Mutational analysis of a nanobody modelled against a Burkholderia ambifaria protein

The target is the lysozyme inhibitor LprI N-terminal domain-containing protein of Burkholderia ambifaria.

Target sequence: MAALVFIIFNHWQVFAASISDDAFERCLARTQKDRLSCESDCGLILQGCYEEGISEATEKSDVLQSKIASKSGGACSTLASVYIEDAKVMERDISRRAALLPGWVASELSLNFARQRLSNLRAIEKSCRQLK

Starting nanobody, numbered sequentially along the chain: QVQLVESGGGLVQAGGSLRLSCAASGSTSNILLMGWYRQAPGKQRELVAVILRSGKTYYADSVEGRSTISSDNAKNTVYLQLSSLKPEDTAVYYCNAEVKSSRRPFGIEFYWGQGTQVTVSS

Folding the sequences together gives this model.
Amino acid sequence: MAALVFIIFNHWQVFAASISDDAFERCLARTQKDRLSCESDCGLILQGCYEEGISEATEKSDVLQSKIASKSGGACSTLASVYIEDAKVMERDISRRAALLPGWVASELSLNFARQRLSNLRAIEKSCRQLK
Amino acid sequence: QVQLVESGGGLVQAGGSLRLSCAASGSTSNILLMGWYRQAPGKQRELVAVILRSGKTYYADSVEGRSTISSDNAKNTVYLQLSSLKPEDTAVYYCNAEVKSSRRPFGIEFYWGQGTQVTVSS
């Protein structure tokens, strides 16, 4: 009994980490054939994957911010809100500048910004839980 | 430009195993993902497996559970381990790289190896 439960939890933890779902990566796999068989402007399909990844990370950040606001004290709720607003201001300025650069620089940065924002908000939520 | 060199094909009996290798060289820093495709005589080329730069992997239904794709990112080399081989796995296996353009917005490019023959006898 205990060995089976331990094995299931270990595989579940590894499974969750392995499929720590990134909409960008899922889209890459889902649309690979479409990009390969496309005749023109095929990178727009890939740009769609960047947009899915950004949208998913942003949605998860919004949900987590709401959780912090409902479950944490006023100081923690304010910290999360201020962080999010300051991050978005910086991200918009840099993204406008990156849009002038060639290749995929703007798309890469936008995805990284959304991922980092979610990661930092998770760190805020974790630290605020420990204050209880 | 990216160059791809496959190796490891050959003749094998049904139920056997083979490991295919694909070494990438040239301008490899912008490779988004690499994959294996196969083409049997008289058939269209079909996907076998894909590996992303992150190490995430995806498989076609026809080979799931019987194949493992992996990478050595330091060497820009991708491997395809085929097991429980069946005569219907007989095909030329091609390595493919999808590369992001460093200059064109929304630019992507595809590079192919020359292929390696896998023949599975019954």

None of these binders has been made or assayed, and all structures and outcomes are computed predictions.

The first candidate carries L33R+S54N, and the modelled interface deteriorates sharply. In the starting design, binder L33 in CDR1 rests against target Q32, and binder S54 in CDR2 forms a hydrogen bond with target E25. The mutant has no reliable pose, so whether the new charge at 33 or the longer amide at 54 is at fault remains open. The starting design is the current lead.

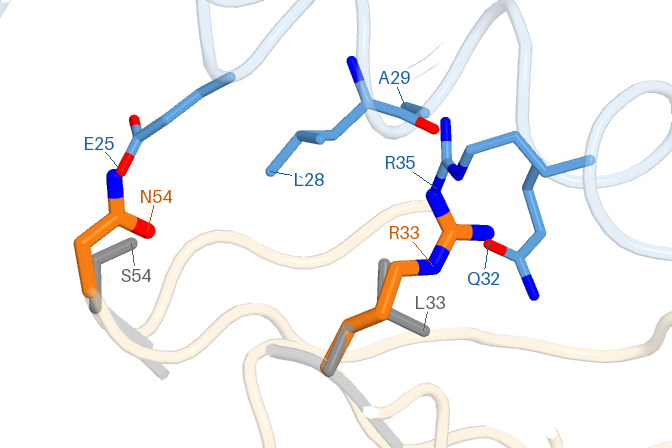
L33R+S54N overlaid on the earlier pose near target E25 and Q32, with old side chains gray, new ones orange and target residues blue. In every panel, a dashed line is a polar contact in that particular model; the description keeps to bonds found in a majority of the models.

With E98Y+G107I, both in CDR3, the modelled interface deteriorates severely. Binder E98 lies along target R35 in a salt bridge, which tyrosine cannot form. The backbone of binder G107 is hydrogen-bonded to target W104, and a branched side chain may disfavor the required conformation. No dependable placement emerges to test either explanation.

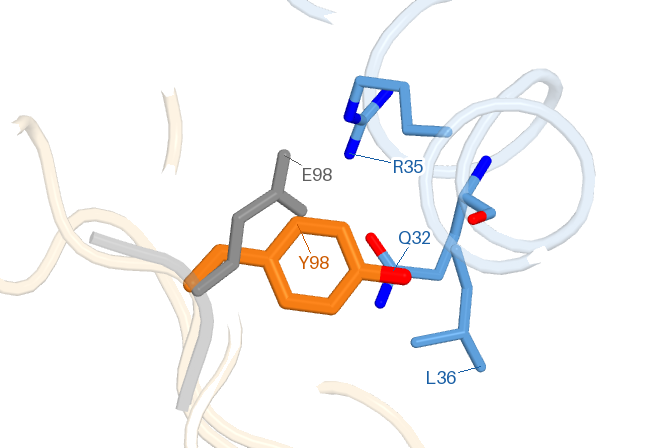
E98Y overlaid on the earlier pose, with target Q32, R35 and L36.

Next comes E98Y+R103L, which causes a large deterioration, again without a trustworthy pose. Binder R103 in CDR3 bonds to target G103 backbone to backbone, which leucine could in principle also do. Suspicion therefore falls on the lost charge opposite target R35, although E98Y is not examined alone.

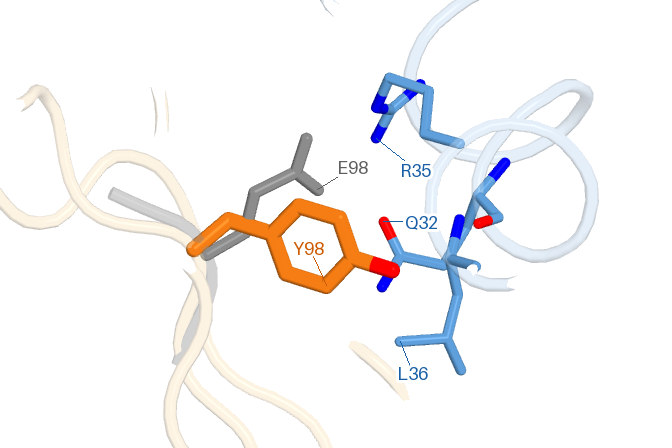
E98Y superimposed on the earlier pose beside target R35 and L36.

I108V+F110L makes the modelled interface much worse. In the current lead, these CDR3 residues cover adjoining surfaces, I108 meeting target R35, C42 and G43, and F110 meeting target R35 and L36. Both replacements are smaller and may leave the patch underfilled, but the mutant's position is too uncertain to tell.

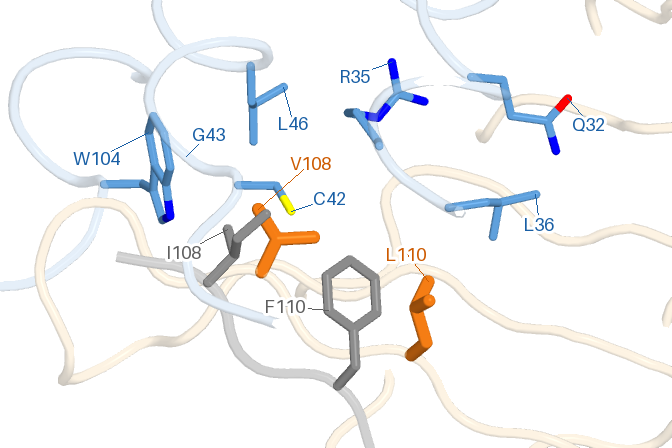
I108V+F110L with target R35, L36, C42 and G43.

Under L32F+I108V, the modelled interface deteriorates. Binder F32 touches target L28 and L46, as leucine does. Binder V108 keeps target C42 and G43 and picks up L46, but no longer reaches R35, and the backbone bond from binder R103 to target G103 disappears. These losses point toward the shorter side chain at 108 without clearing the phenylalanine.

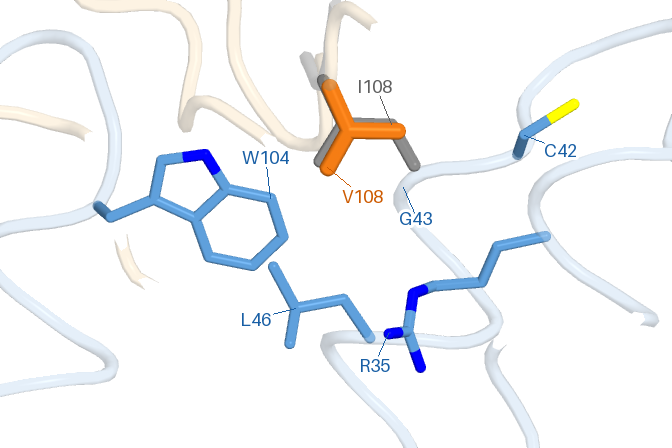
I108V with target R35, C42, G43 and L46.

The candidate L32Q+P105R improves the modelled interface. Binder Q32 retains target L46 but gives up L28. In CDR3, binder P105 only grazes target G103, whereas arginine donates a hydrogen bond to the backbone of target A99. Binder framework residue Y37 also settles against target Q32. The new bond is a plausible source of the gain, though the mutations are not separated, and both enter the current lead.

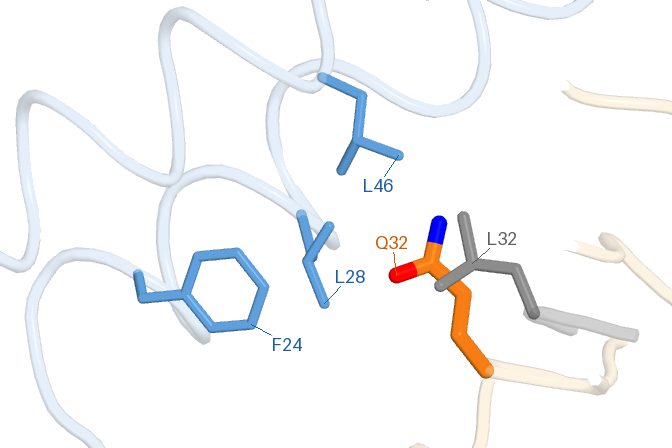
L32Q with target F24, L28 and L46.

E98M+G107F leads to a steep deterioration, with no credible pose. Methionine is flexible enough to lie along target R35 but cannot pair with its charge. Phenylalanine adds bulk where the binder's glycine backbone bonds to target W104. Either change could be responsible.

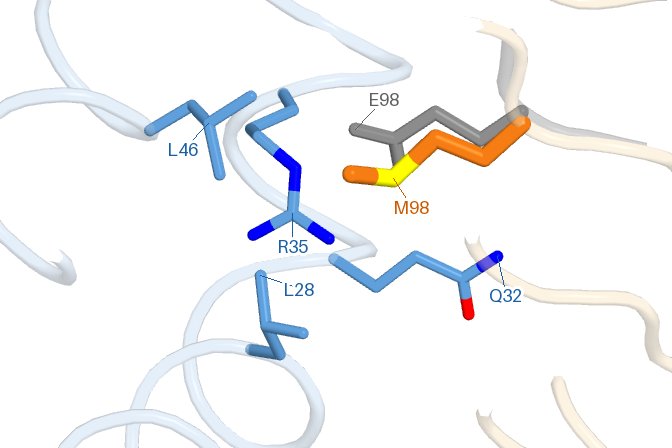
E98M overlaid on the earlier pose near target Q32 and R35.

When L33W+S102A is introduced, the modelled interface deteriorates. Binder W33 still meets target Q32, and binder position 102 in CDR3 remains at the fringe of target P102 and G103. The losses lie elsewhere: binder Q32 leaves target L46, binder Y37 leaves target Q32, and binder K56 leaves target S20, which it touches in the current lead. The large indole may be displacing its neighbors.

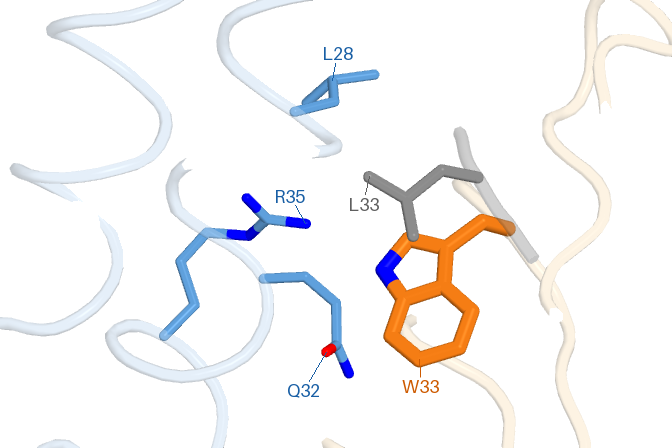
L33W with target L28, Q32 and R35.

For E98T+F106M, the deterioration is large and the binder cannot be placed with confidence. Threonine is short and uncharged, so it cannot reproduce the salt bridge to target R35. Methionine replaces a CDR3 ring that spans target G43, L44, Q47 and W104. Every substitution of binder E98 has now gone badly, which suggests a need for the acid, although each comes with a second mutation.

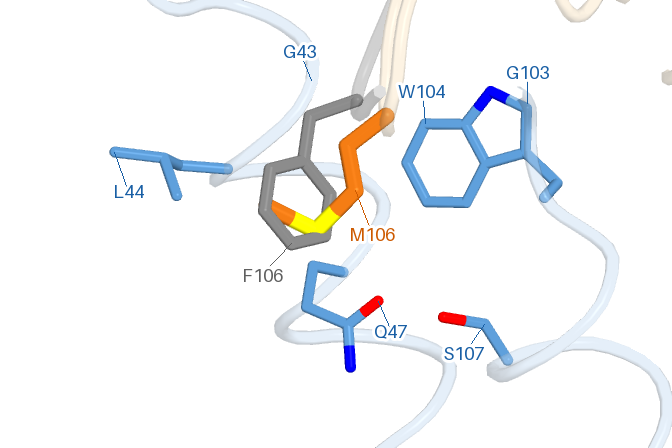
F106M with target G43, L44, Q47 and W104.

Y58N+F110L worsens the modelled interface. In the current lead, binder Y58 in CDR2 forms a hydrogen bond with target D21 and lies against D21 and A29, while the shorter asparagine only brushes A29. Binder L110 holds target L36 but loses R35. The binder shifts, with its V50 meeting target Q32 and its K56 leaving target S20. The reach of both aromatic side chains appears to be useful.

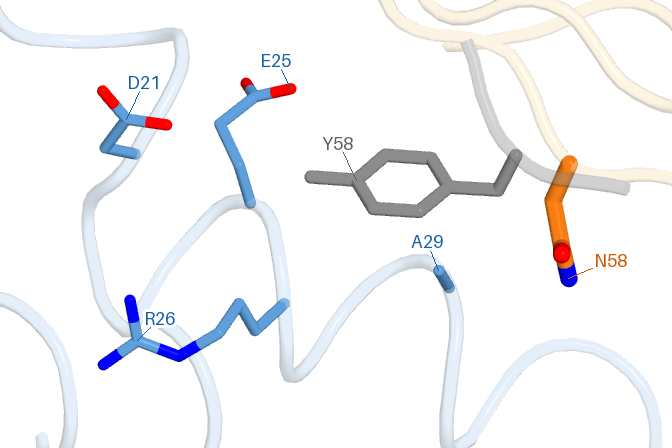
Y58N with target D21, E25, R26 and A29.

With K100L+S102P in CDR3, the modelled interface improves. Binder K100 has a salt bridge to target E108, a hydrogen bond to Y50 and contacts with L46 and W104, of which leucine keeps only W104. Other binder residues take over the polar partners, R53 pairing with target E108 and Q32 bonding to target Y50. Binder Q32 also trades target L46 for L28, and binder Y37 loses some contact with target Q32.

Leucine may suit the surface of target W104 because it avoids partly burying a charge. Binder P102, as peripheral as the serine it replaces, may stiffen the loop. Their contributions cannot be distinguished, and both join the current lead.

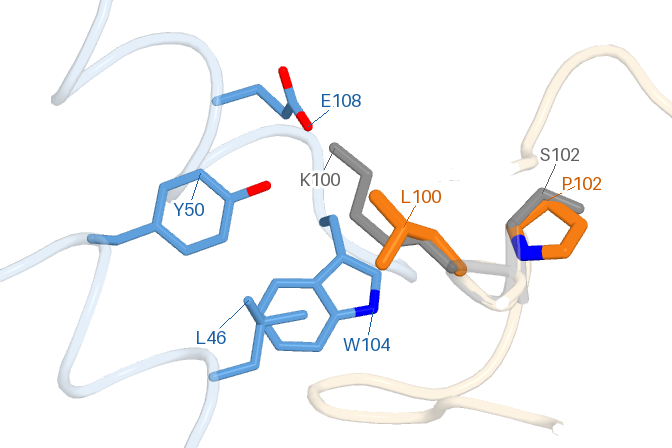
K100L+S102P with target L46, Y50, W104 and E108.

Q32L+N96T improves the modelled interface. Restoring leucine at binder position 32 gives up the hydrogen bond to target Y50 but engages both L28 and L46, a good nonpolar match. Binder N96, at the base of CDR3, skims target Q32 and L36, while threonine has no persistent target contact, so any benefit from it is probably indirect. This candidate becomes the current lead, and its result hints that the earlier gain owed more to P105R than to L32Q.

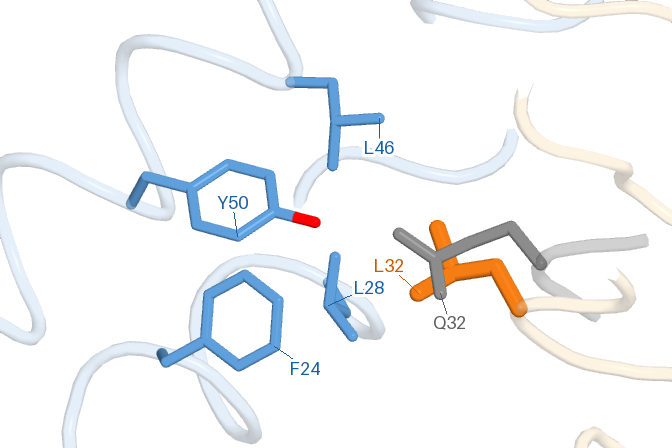
Q32L with target F24, L28, L46 and Y50.

After I108V+F110V, the modelled interface deteriorates. Binder I108 covers target R35, C42, G43 and W104 in the current lead, whereas valine meets L46 and W104. Binder V110 keeps only target L36, and binder E98 no longer lies closely along target R35, so much of the cover around that arginine is gone. Binder L33 and K56 also lose target Q32 and S20, respectively.

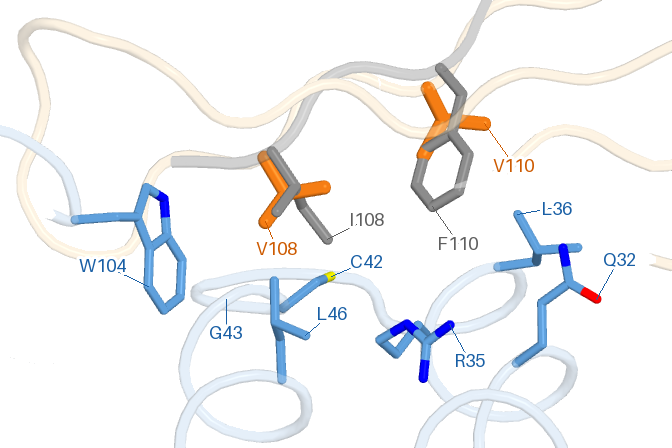
I108V+F110V with target R35, L36, C42, G43 and W104.

Y58I+L100I brings a pronounced deterioration. Binder I58 retains target A29 but loses E25 and, having no hydroxyl, the hydrogen bond to D21. Binder I100 still contacts target W104, although branching near the backbone may alter the loop. Binder L33, K56 and I108 part from target Q32, S20 and R35, respectively. The missing tyrosine is the more visible defect, but its effect is not isolated.

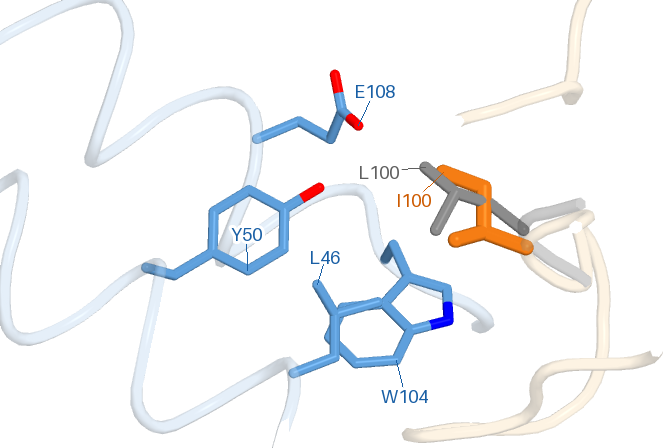
L100I with target L46, Y50, W104 and E108.

With I51P+S54G in CDR2, the modelled interface deteriorates greatly. Glycine removes the hydrogen bond to target E25 and makes only glancing contact with A16 and S20. Binder position 51 has no lasting target contact in either form, but proline lacks a backbone NH and may distort the strand. The binder moves, bringing its L33 onto target L28 and its V50 and L52 onto target A29. In exchange, binder L52 loses target L28, K56 loses S20, and Y58 loses its bond to D21.

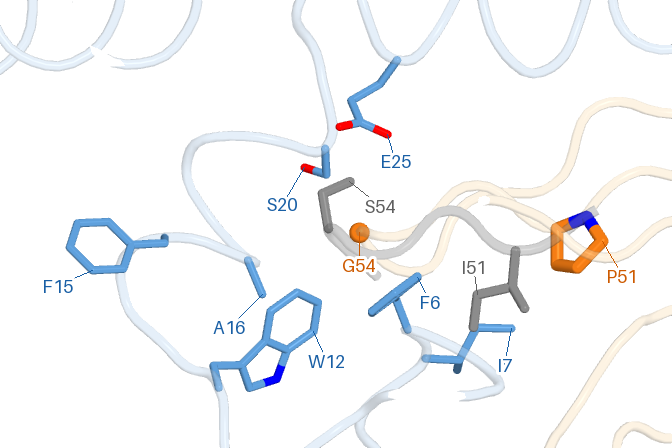
I51P+S54G with target A16, S20 and E25.

S101Y+I108T makes the modelled interface far worse. Binder position 101 in CDR3 stays marginal to target G103 and W104 despite the added ring. The smaller, polar T108 keeps target W104 but loses R35, C42 and G43, consistent with a need for nonpolar bulk here. The backbone bond between binder R103 and target G103 is also lost, as is the contact of binder L33 with target Q32.

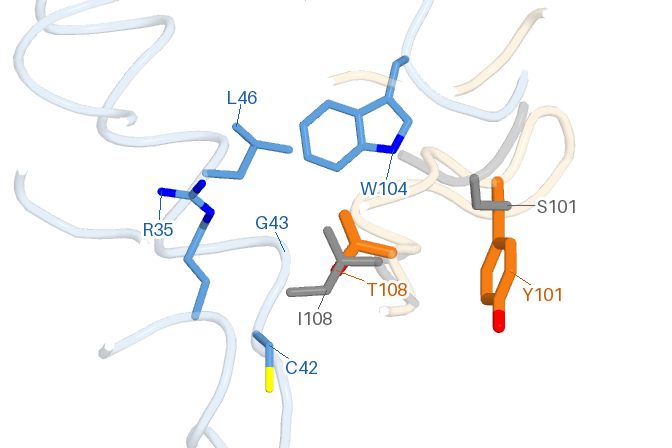
S101Y+I108T with target R35, C42, G43 and W104.

R53I+I108L causes the modelled interface to deteriorate. At binder position 53 in CDR2, isoleucine abolishes the salt bridge to target E108 and finds no stable partner. Binder L108 preserves the contacts of the original isoleucine and adds target L46, yet the pose shifts and binder K56 leaves target S20. The lost charge pair is the likelier cause, though leucine's different shape may contribute.

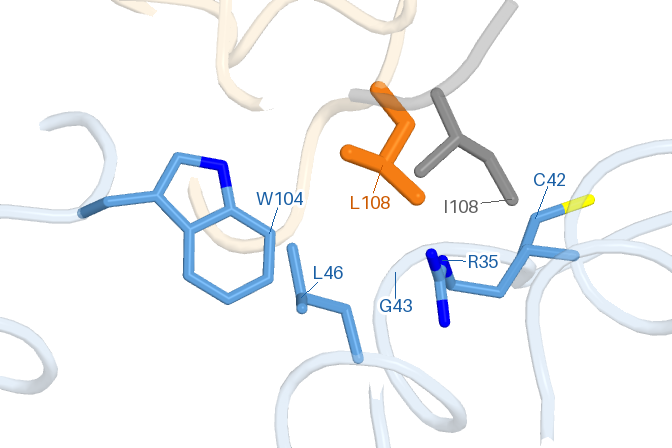
I108L with target R35, C42, G43, L46 and W104.

The best design overall is the lead obtained with Q32L+N96T. It differs from the start by N96T+K100L+S102P+P105R, and its modelled interface is confidently placed and much improved.

Final sequence: QVQLVESGGGLVQAGGSLRLSCAASGSTSNILLMGWYRQAPGKQRELVAVILRSGKTYYADSVEGRSTISSDNAKNTVYLQLSSLKPEDTAVYYCTAEVLSPRRRFGIEFYWGQGTQVTVSS

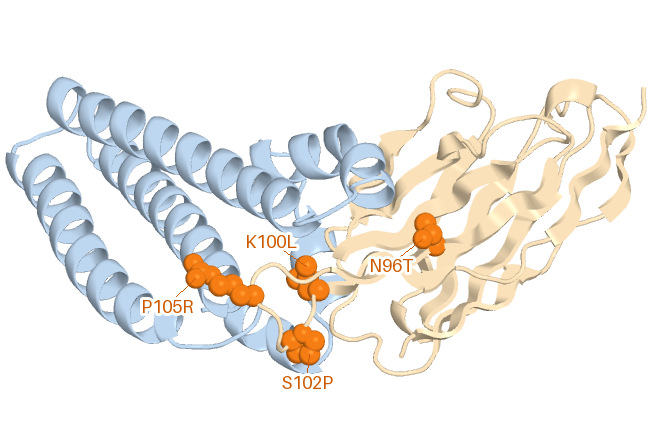
The final complex, with the target pale blue, the binder pale orange and side chains that differ from the start as orange spheres.

The predictions favor a binder that surrounds target R35 with an acid at position 98, a full-sized nonpolar side chain at 108 and an aromatic ring at 110. Binder Y37, F110 and W112 cover the neighboring target L36, while binder L33 and Y37 meet target Q32. Around target W104, the preferred arrangement is leucine at 100, phenylalanine at 106 and glycine at 107, with the backbone bond from binder R103 to target G103 intact. Leucine at 32 suits target L28 and L46.

In CDR2, the predictions favor polar partners for the target's acids: R53 for E108, S54 for E25 and Y58 for D21. Binder T96, P102 and R105 accompany improvements but have no persistent or substantial target contacts in the final model. Changes to avoid include neutralizing 98 or 53, shrinking 58, 108 or 110, enlarging 33 or 107, and combining proline at 51 with glycine at 54. Because every candidate carries paired mutations, these preferences for single positions remain inferences.